Interface mutations in a minibinder against SUFU

Target, Suppressor of fused protein (SUFU) from Pseudomonadota: MAKKPTGTIGINRVDIHLDGDAIHTFVKLDFPPEKDAIEMLIAQDFVTSMNAKVAPTGMLWFMSEPTQNTENDFDFTITLPNGNTAWLELIEIAPLELFGGFDHVPADFKPYDLAKIITAKIMKKAVHYSGKLGKELYLPTYITHWGFIPSTSLINLVCYFLIQENHPFDGVYLYAPFQPGAGEGNVLAPIDPKFLAGFNPEQFKDNRVYNMDPTKVTLIKGQPSE

Starting binder, 91 residues: MIFLVDLKLSLSTLKEGNEMVINHEGRIITFSRVDGKLRIEVRNSNGEIDELDLDFDEDIDDWESTELSDGSELKVRKEKNVLYFIINEKE

Predicted structure:
């Protein structure tokens, strides 16, 4: 079983005691050490999260529970509401070659530069699958470190760059897992181009995003305004 | 009566055009500084984005409430360069 390193990500939790005191705790998401187990965890949680997103639209579900493949190039098989099967492929967004490992991930990035890296990684996968598809193909990218949680500008930049590309994916996502069965699946493609009307990526070229270290959150007691 | 503040954020390092991002209880929240405004964008678990614009330089002495698209309540208060906020989940 191949091992795969993961970063630190999870959720801040506030427990209120009977005396009114609050305790803030960072609850780390536990990743298994094996690559296949990590991917199964991510795929299951991604599908659960996406299915929750379609419930307000009146759809019961978007994707079936994934089945992990052992004998083909695609990581998972899913079933769509029309009964057809489709491929699900995962890639991790962790540009660790810039830092030397998860212990050295900085708290801030230029979203323009990171968006280029993410887009390039997606397009590298696109090349591998060109001309091989008899089914729809969905690509959740995912993170395992709080330093890569995507800001709005990062999402918009990746969306913009992907519109400029030709790729075989029927859906591309950036998934941030926070707790078992719950995370944030950001849609990167397809996007209606009108949502990016007037968007100029060059205006963000020197902008920075600061990701807040979840272990440094400060809880302050206050009173309700009532 | 004692109420809880989910988060206290220092805005002193938030420069014009830049963003801060946090994960708070499964929500990605982006704080950006644009044209003298503090923009707070809450990406909810249902995929909806809620947006609140505040004057960056003006204090908010009393809690201001906004209903999020999932029915939860976002309350904010701001004192100089410090933002306080509470998310009350819909029951």
């Amino acid at each position: 079983m191949a091992k795969k390193p993961t970063g630190t990500i999870g959720i801040n939790r506030v427990d209120i005691h009977l005396d009114g005191d609050a305790i803030h705790t960072f609850v780390k998401l536990d990743f298994p050490p094996e690559k296949d187990a990590i991917e199964m965890l991510i795929a299951q949680d991604f599908v659960t999260s996406m299915n929750a997103k379609v419930a307000p639209t009146g759809m019961l579900w978007f994707m079936s529970e994934p089945t992990q493949n052992t004998e083909n190039d695609f990581d998972f098989t899913i079933t769509l509401p029309n009964g057809n099967t489709a491929w699900l492929e995962l890639i991790e967004i962790a540009p660790l070659e810039l830092f030397g490992g998860f212990d050295h991930v900085p708290a801030d990035f230029k979203p323009y530069d990171l968006a280029k890296i993410i887009t390039a990684k997606i397009m590298k996968k696109a090349v591998h699958y060109s001309g091989k598809l008899g089914k729809e193909l969905y690509l959740p990218t995912y993170i395992t470190h709080w330093g890569f949680i995507p800001s709005t500008s990062l999402i918009n930049l990746v969306c913009y760059f992907l519109i400029q590309e030709n790729h075989p994916f029927d859906g591309v996502y950036l998934y941030a897992p926070f707790q078992p069965g719950a995370g944030e699946g950001n849609v990167l493609a397809p996007i209606d181009p009108k949502f990016l009307a007037g968007f100029n990526p060059e205006q963000f070229k020197d902008n920075r995003v600061y990701n807040m270290d979840p272990t440094k959150v400060t809880l302050i007691k206050g009173q309700p305004s009532e | 009566m004692i109420f809880l503040v989910d988060l206290k954020l220092s805005l002193s390092t938030l420069k014009e055009g830049n963003e801060m991002v946090i994960n708070h209880e499964g929500r990605i929240i982006t704080f950006s500084r644009v044209d003298g405004k503090l923009r707070i964008e809450v990406r909810n678990s249902n995929g909806e984005i809620d947006e609140l614009d505040l004057d960056f330089d003006e204090d908010i002495d009393d809690w201001e409430s906004t209903e999020l698209s999932d029915g939860s309540e976002l309350k904010v208060r701001k004192e100089k360069n410090v933002l306080y906020f509470i998310i009350n989940e819909k029951e």

The binder's second strand pairs with target R208–M212, beside target S151–S153. Its N-terminal segment follows target V217–P224, and its third strand covers a patch around target I149 and F178. All structures and binding outcomes here are computed, and none is measured. Each round mutates the reference, the best binder so far, and mutations carry forward only when a variant replaces it.

Round 1. K8→M and I28→A alter residues that touch target I220 and target I149, P150, F178 and E184, respectively. The change is predicted to hurt binding severely. No reliable complex emerges. Alanine may leave the largely nonpolar patch uncovered, although neither mutation is tested alone.

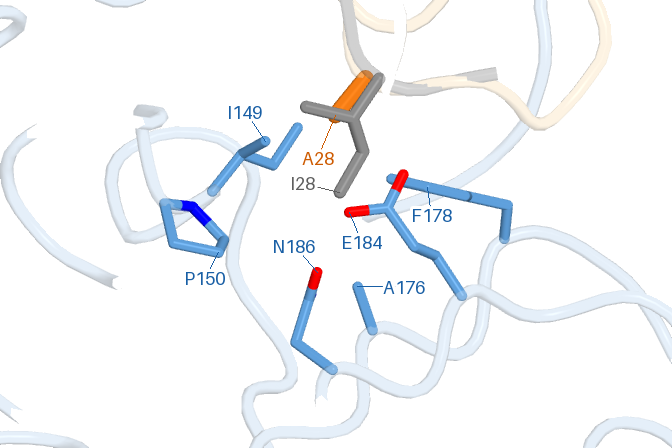
I28→A near target I149, P150 and F178, with the old side chain gray, the new one orange and target residues blue. Throughout, dashed lines are the polar contacts of just the one model drawn; only those that persist from model to model count as bonds in the text.

Round 2. D6→Q accompanies E19→Q. D6 grazes target V14 and L219, while E19 hydrogen-bonds to target S151 and S153 and pairs with the R208 and Y210 backbone. Predicted affinity falls sharply. The binder cannot be placed with confidence; losing the charge at position 19 may contribute.

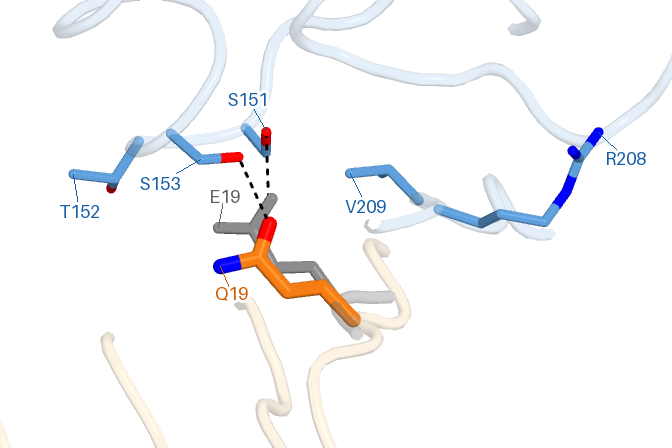
E19→Q beside target S151, T152 and S153.

Round 3. D6→Y replaces the same marginal aspartate, and E79→I a residue without stable target contact. Modelled engagement improves, and this variant becomes the reference. Y6 lies against target I220 and shares a backbone hydrogen bond with it. This plausibly secures the N-terminal segment, though I79 may also contribute.

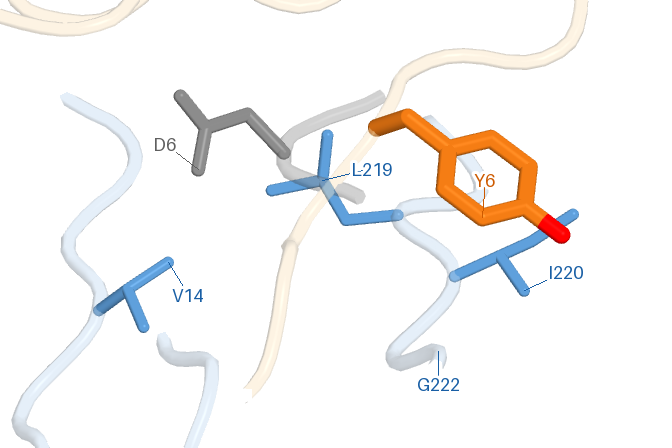
D6→Y among target V14, L219, I220 and G222.

Round 4. K8→Y changes a lysine resting on target I220. The variant is expected to equal the reference and is not kept. Y8 reaches target T218 as well as I220, so the extra contact apparently adds little.

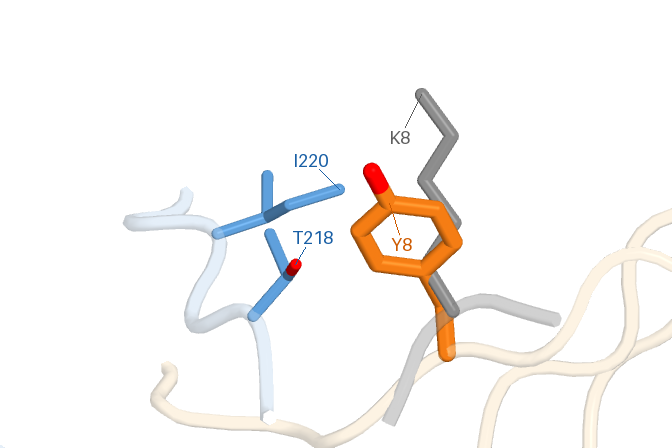
K8→Y beside target T218 and I220.

Round 5. L7→T and M20→L replace a leucine against target L219 and a methionine skimming target Y210. The predicted hold is looser. L20 meets Y210, but T7 only brushes target T218 and L219, and binder L9 leaves target M212. Small, polar threonine probably suits this nonpolar stretch poorly.

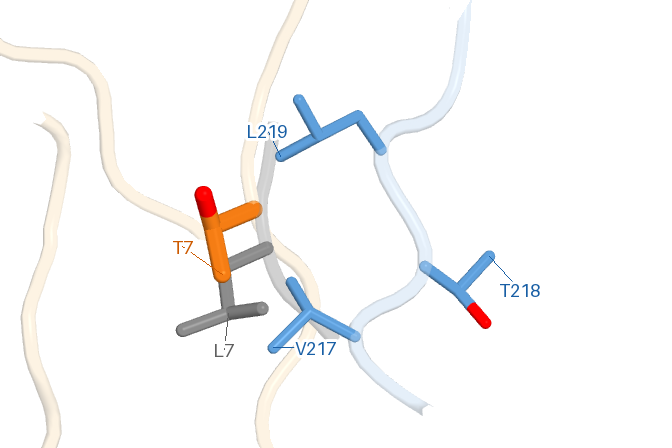
L7→T along target V217, T218 and L219.

Round 6. L4→V comes with I28→M. L4 touches target P224 and pairs with the G222 backbone, while I28 covers the target's I149/F178 patch. The change is predicted to hurt binding greatly, and no dependable bound arrangement results. Flexible methionine may fit the patch badly, or valine may disturb the backbone pairing.

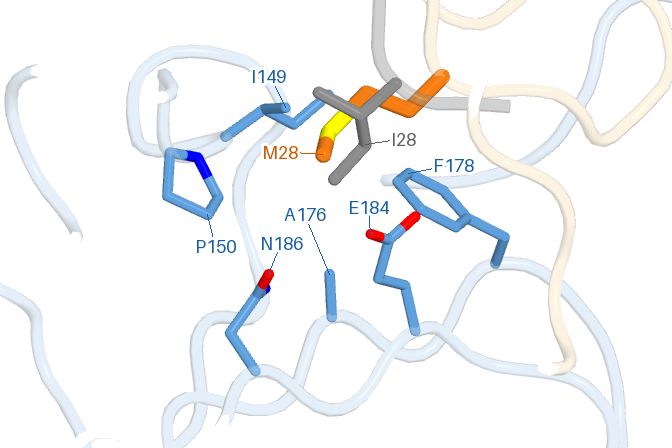
I28→M near target I149, P150, F178 and E184.

Round 7. T13→I alters a loop residue with no lasting target contact. Predicted affinity rises, and the mutation joins the reference. I13 now rests on target Y210, suggesting that this single mutation works by burying nonpolar surface against the ring.

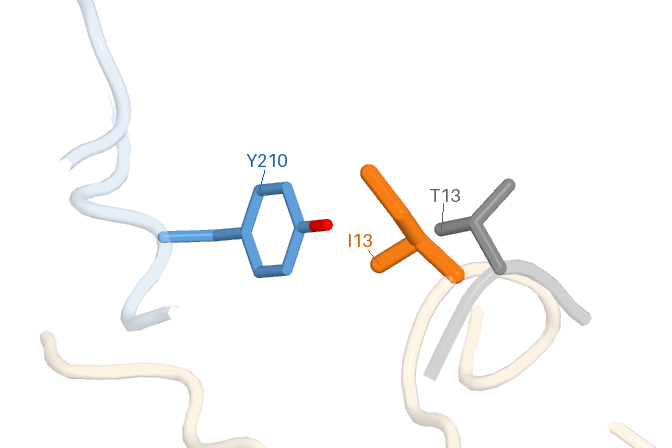
T13→I beside target Y210.

Round 8. V21→S replaces a valine that touches target S151, V209 and N211 and pairs with the Y210 and M212 backbone. Modelled engagement is greatly reduced. Serine keeps the pairing and hydrogen-bonds to N211, but that bond apparently cannot compensate for the lost side-chain packing.

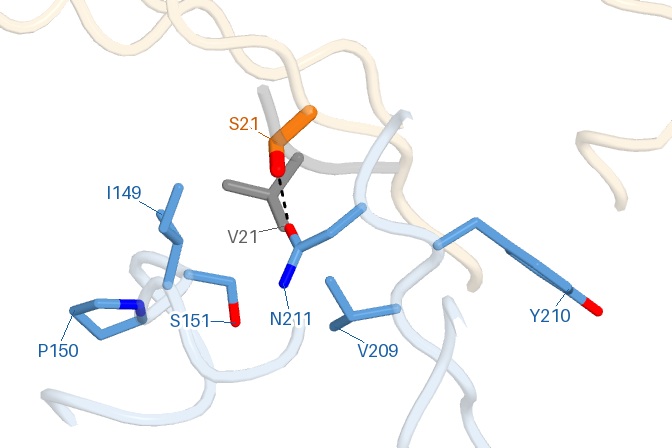
V21→S among target S151, V209, Y210 and N211.

Round 9. N18→D, N46→L and N81→D come together. N18 bonds to the target R208 backbone and touches R208 and Y210, N46 grazes target K53, and N81 has no steady partner. The variant is expected to surpass the reference, and replaces it. D18 adds a hydrogen bond to target N207, and L46 settles on target A52. Either could help, but the three mutations are not separated.

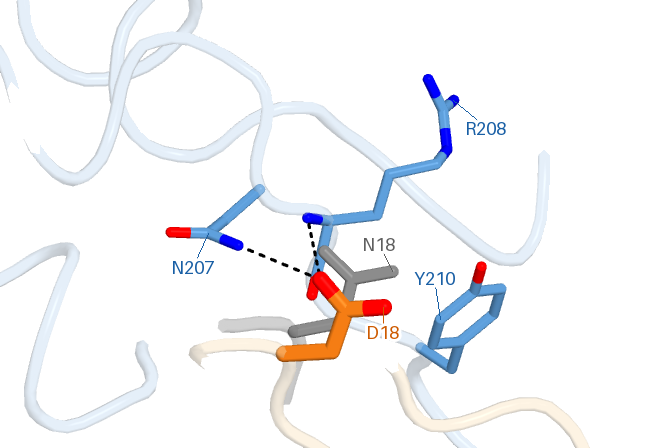
N18→D beside target N207, R208 and Y210.

Round 10. F3→D and M20→F alter residues lying against target K221 and G222 and lightly against target Y210, respectively. The predicted hold is neither firmer nor looser, so the reference stands. D3 keeps both contacts and F20 leans on Y210. Position 3 seems not to need a ring.

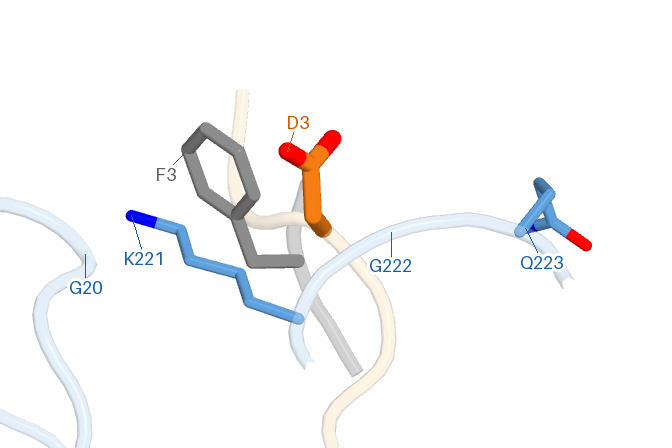
F3→D near target K221, G222 and Q223.

Round 11. E19→Q is now paired with R77→K. E19 bonds to target S151 and S153, whereas R77 makes no persistent contact. The change is predicted to hurt binding. Q19 retains the hydrogen bonds but loses packing against target S151, S153 and V209, and K77 scarcely reaches target E226. A negative charge probably suits the start of the target helix at T152, where backbone NH groups are exposed.

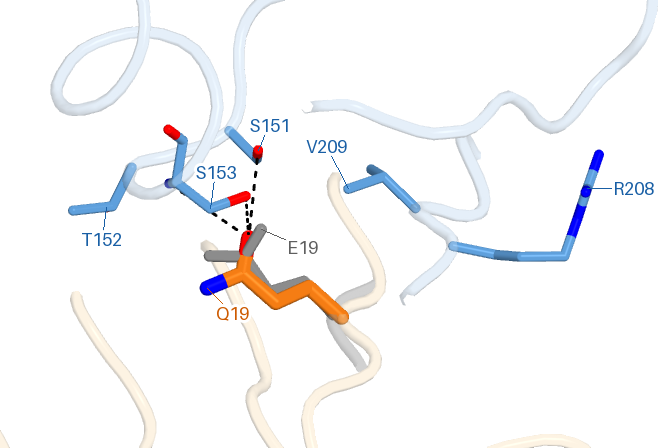
E19→Q with target S151, S153 and V209.

Round 12. M1→L accompanies D18→Q. M1 skims target Q223, while D18 bonds to target N207 and R208 and touches Y210. Computed affinity falls steeply. L1 contacts Q223, but Q18 loses both hydrogen bonds, and neighbouring E19 loses its bond to the target S153 backbone. Glutamine may be too long for this site.

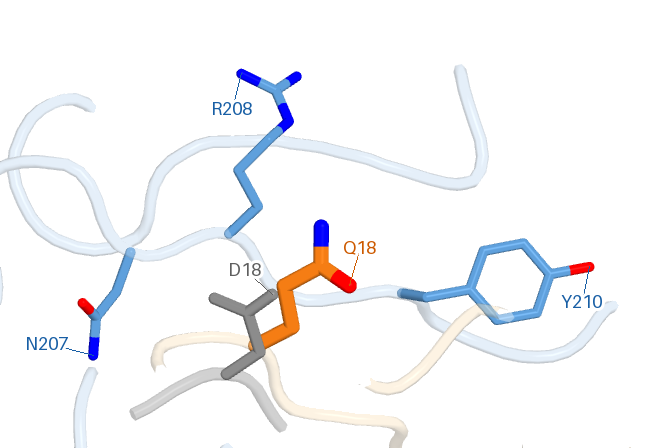
D18→Q beside target N207, R208 and Y210.

Round 13. I2→A and L9→M change residues that graze target Q223 and P224 and rest on target M212, respectively. Modelled engagement is comparable to the reference, which stays. A2 has no stable contact, and M9 still meets M212. Position 2 appears peripheral, and methionine seems an adequate nonpolar substitute at 9.

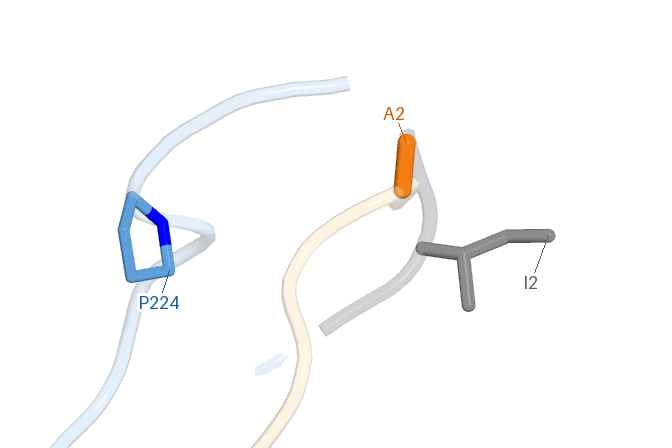
I2→A near target P224.

Round 14. D18→A and E19→P replace the residues bonding to target N207, R208, Y210, S151 and S153. The variant is expected to fall far short of the reference. Its placement is uncertain. Both carboxylates are gone, and proline lacks a backbone NH, so strand pairing probably suffers too.

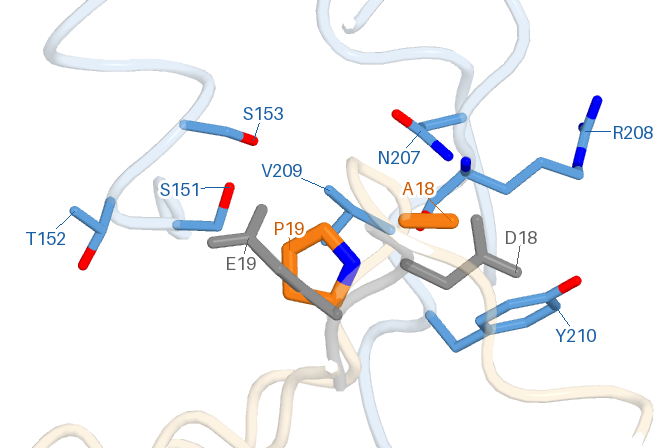
D18→A and E19→P, laid onto the earlier design's pose, near target S151–S153 and N207–Y210.

Round 15. F3→P comes with S45→L. F3 touches target K221 and G222, while S45 only brushes target S49, K53, G183 and E184. The predicted hold is firmer, making this the reference. L45 nestles against target F178, A182, G183 and E184, whereas P3 hardly meets G222. Leucine's added packing is the likelier cause, though it is not isolated.

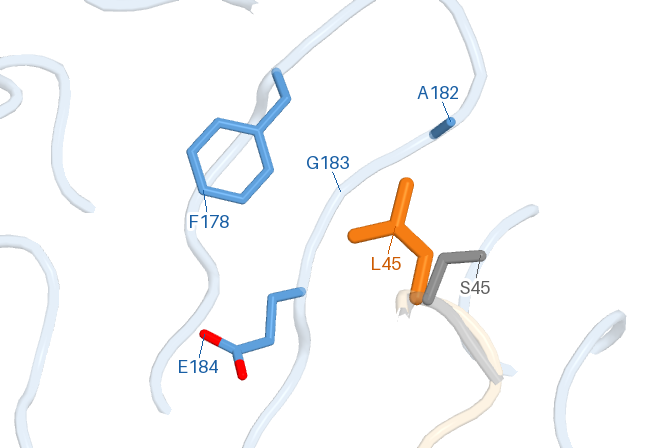
S45→L among target F178, A182, G183 and E184.

Round 16. L7→V and I28→V shorten side chains touching target V217 and L219 and target I149, F178 and E184, respectively. The change is predicted to be neutral for binding and is not adopted. V7 keeps V217, and V28 keeps its partners. Valine apparently preserves enough nonpolar contact at both sites.

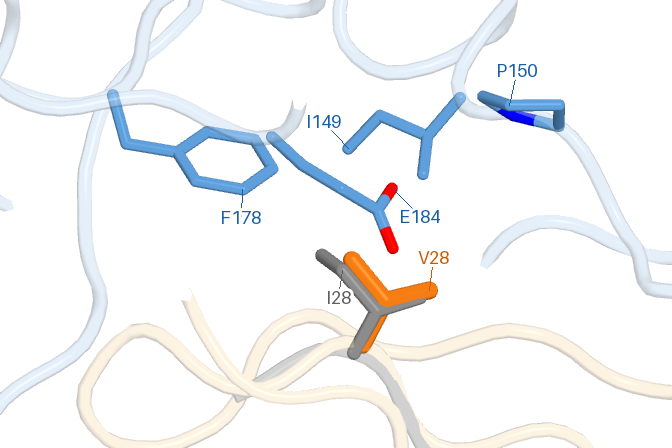
I28→V near target I149, F178 and E184.

The best design comes from round 15 and is predicted to bind far better than the start. It carries F3→P, D6→Y, T13→I, N18→D, S45→L, N46→L, E79→I and N81→D.

Final binder: MIPLVYLKLSLSILKEGDEMVINHEGRIITFSRVDGKLRIEVRNLLGEIDELDLDFDEDIDDWESTELSDGSELKVRKIKDVLYFIINEKE

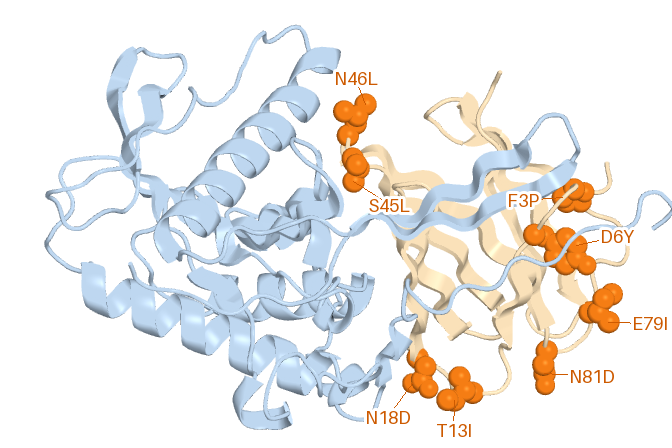
The final complex, with the target pale blue, the binder pale orange and side chains that differ from the start as orange spheres.

The predictions favor a binder strand paired with target R208–M212, carrying a short hydrogen-bonding residue such as aspartate at 18, glutamate at 19 and nonpolar valine at 21. Around it, they favor branched hydrophobic residues: isoleucine at 13 against target Y210, leucine or valine at 7, and isoleucine or valine at 28. Tyrosine at 6 and leucines at 45 and 46 add packing in improved variants, though always alongside other mutations. Binder positions 2, 3 and 9 tolerate the substitutions tried, as position 8 tolerates tyrosine.

The predictions most clearly disfavor serine at 21. With less certainty, because the mutations come in pairs, they also disfavor threonine at 7, glutamine or alanine at 18, glutamine or proline at 19, and alanine or methionine at 28.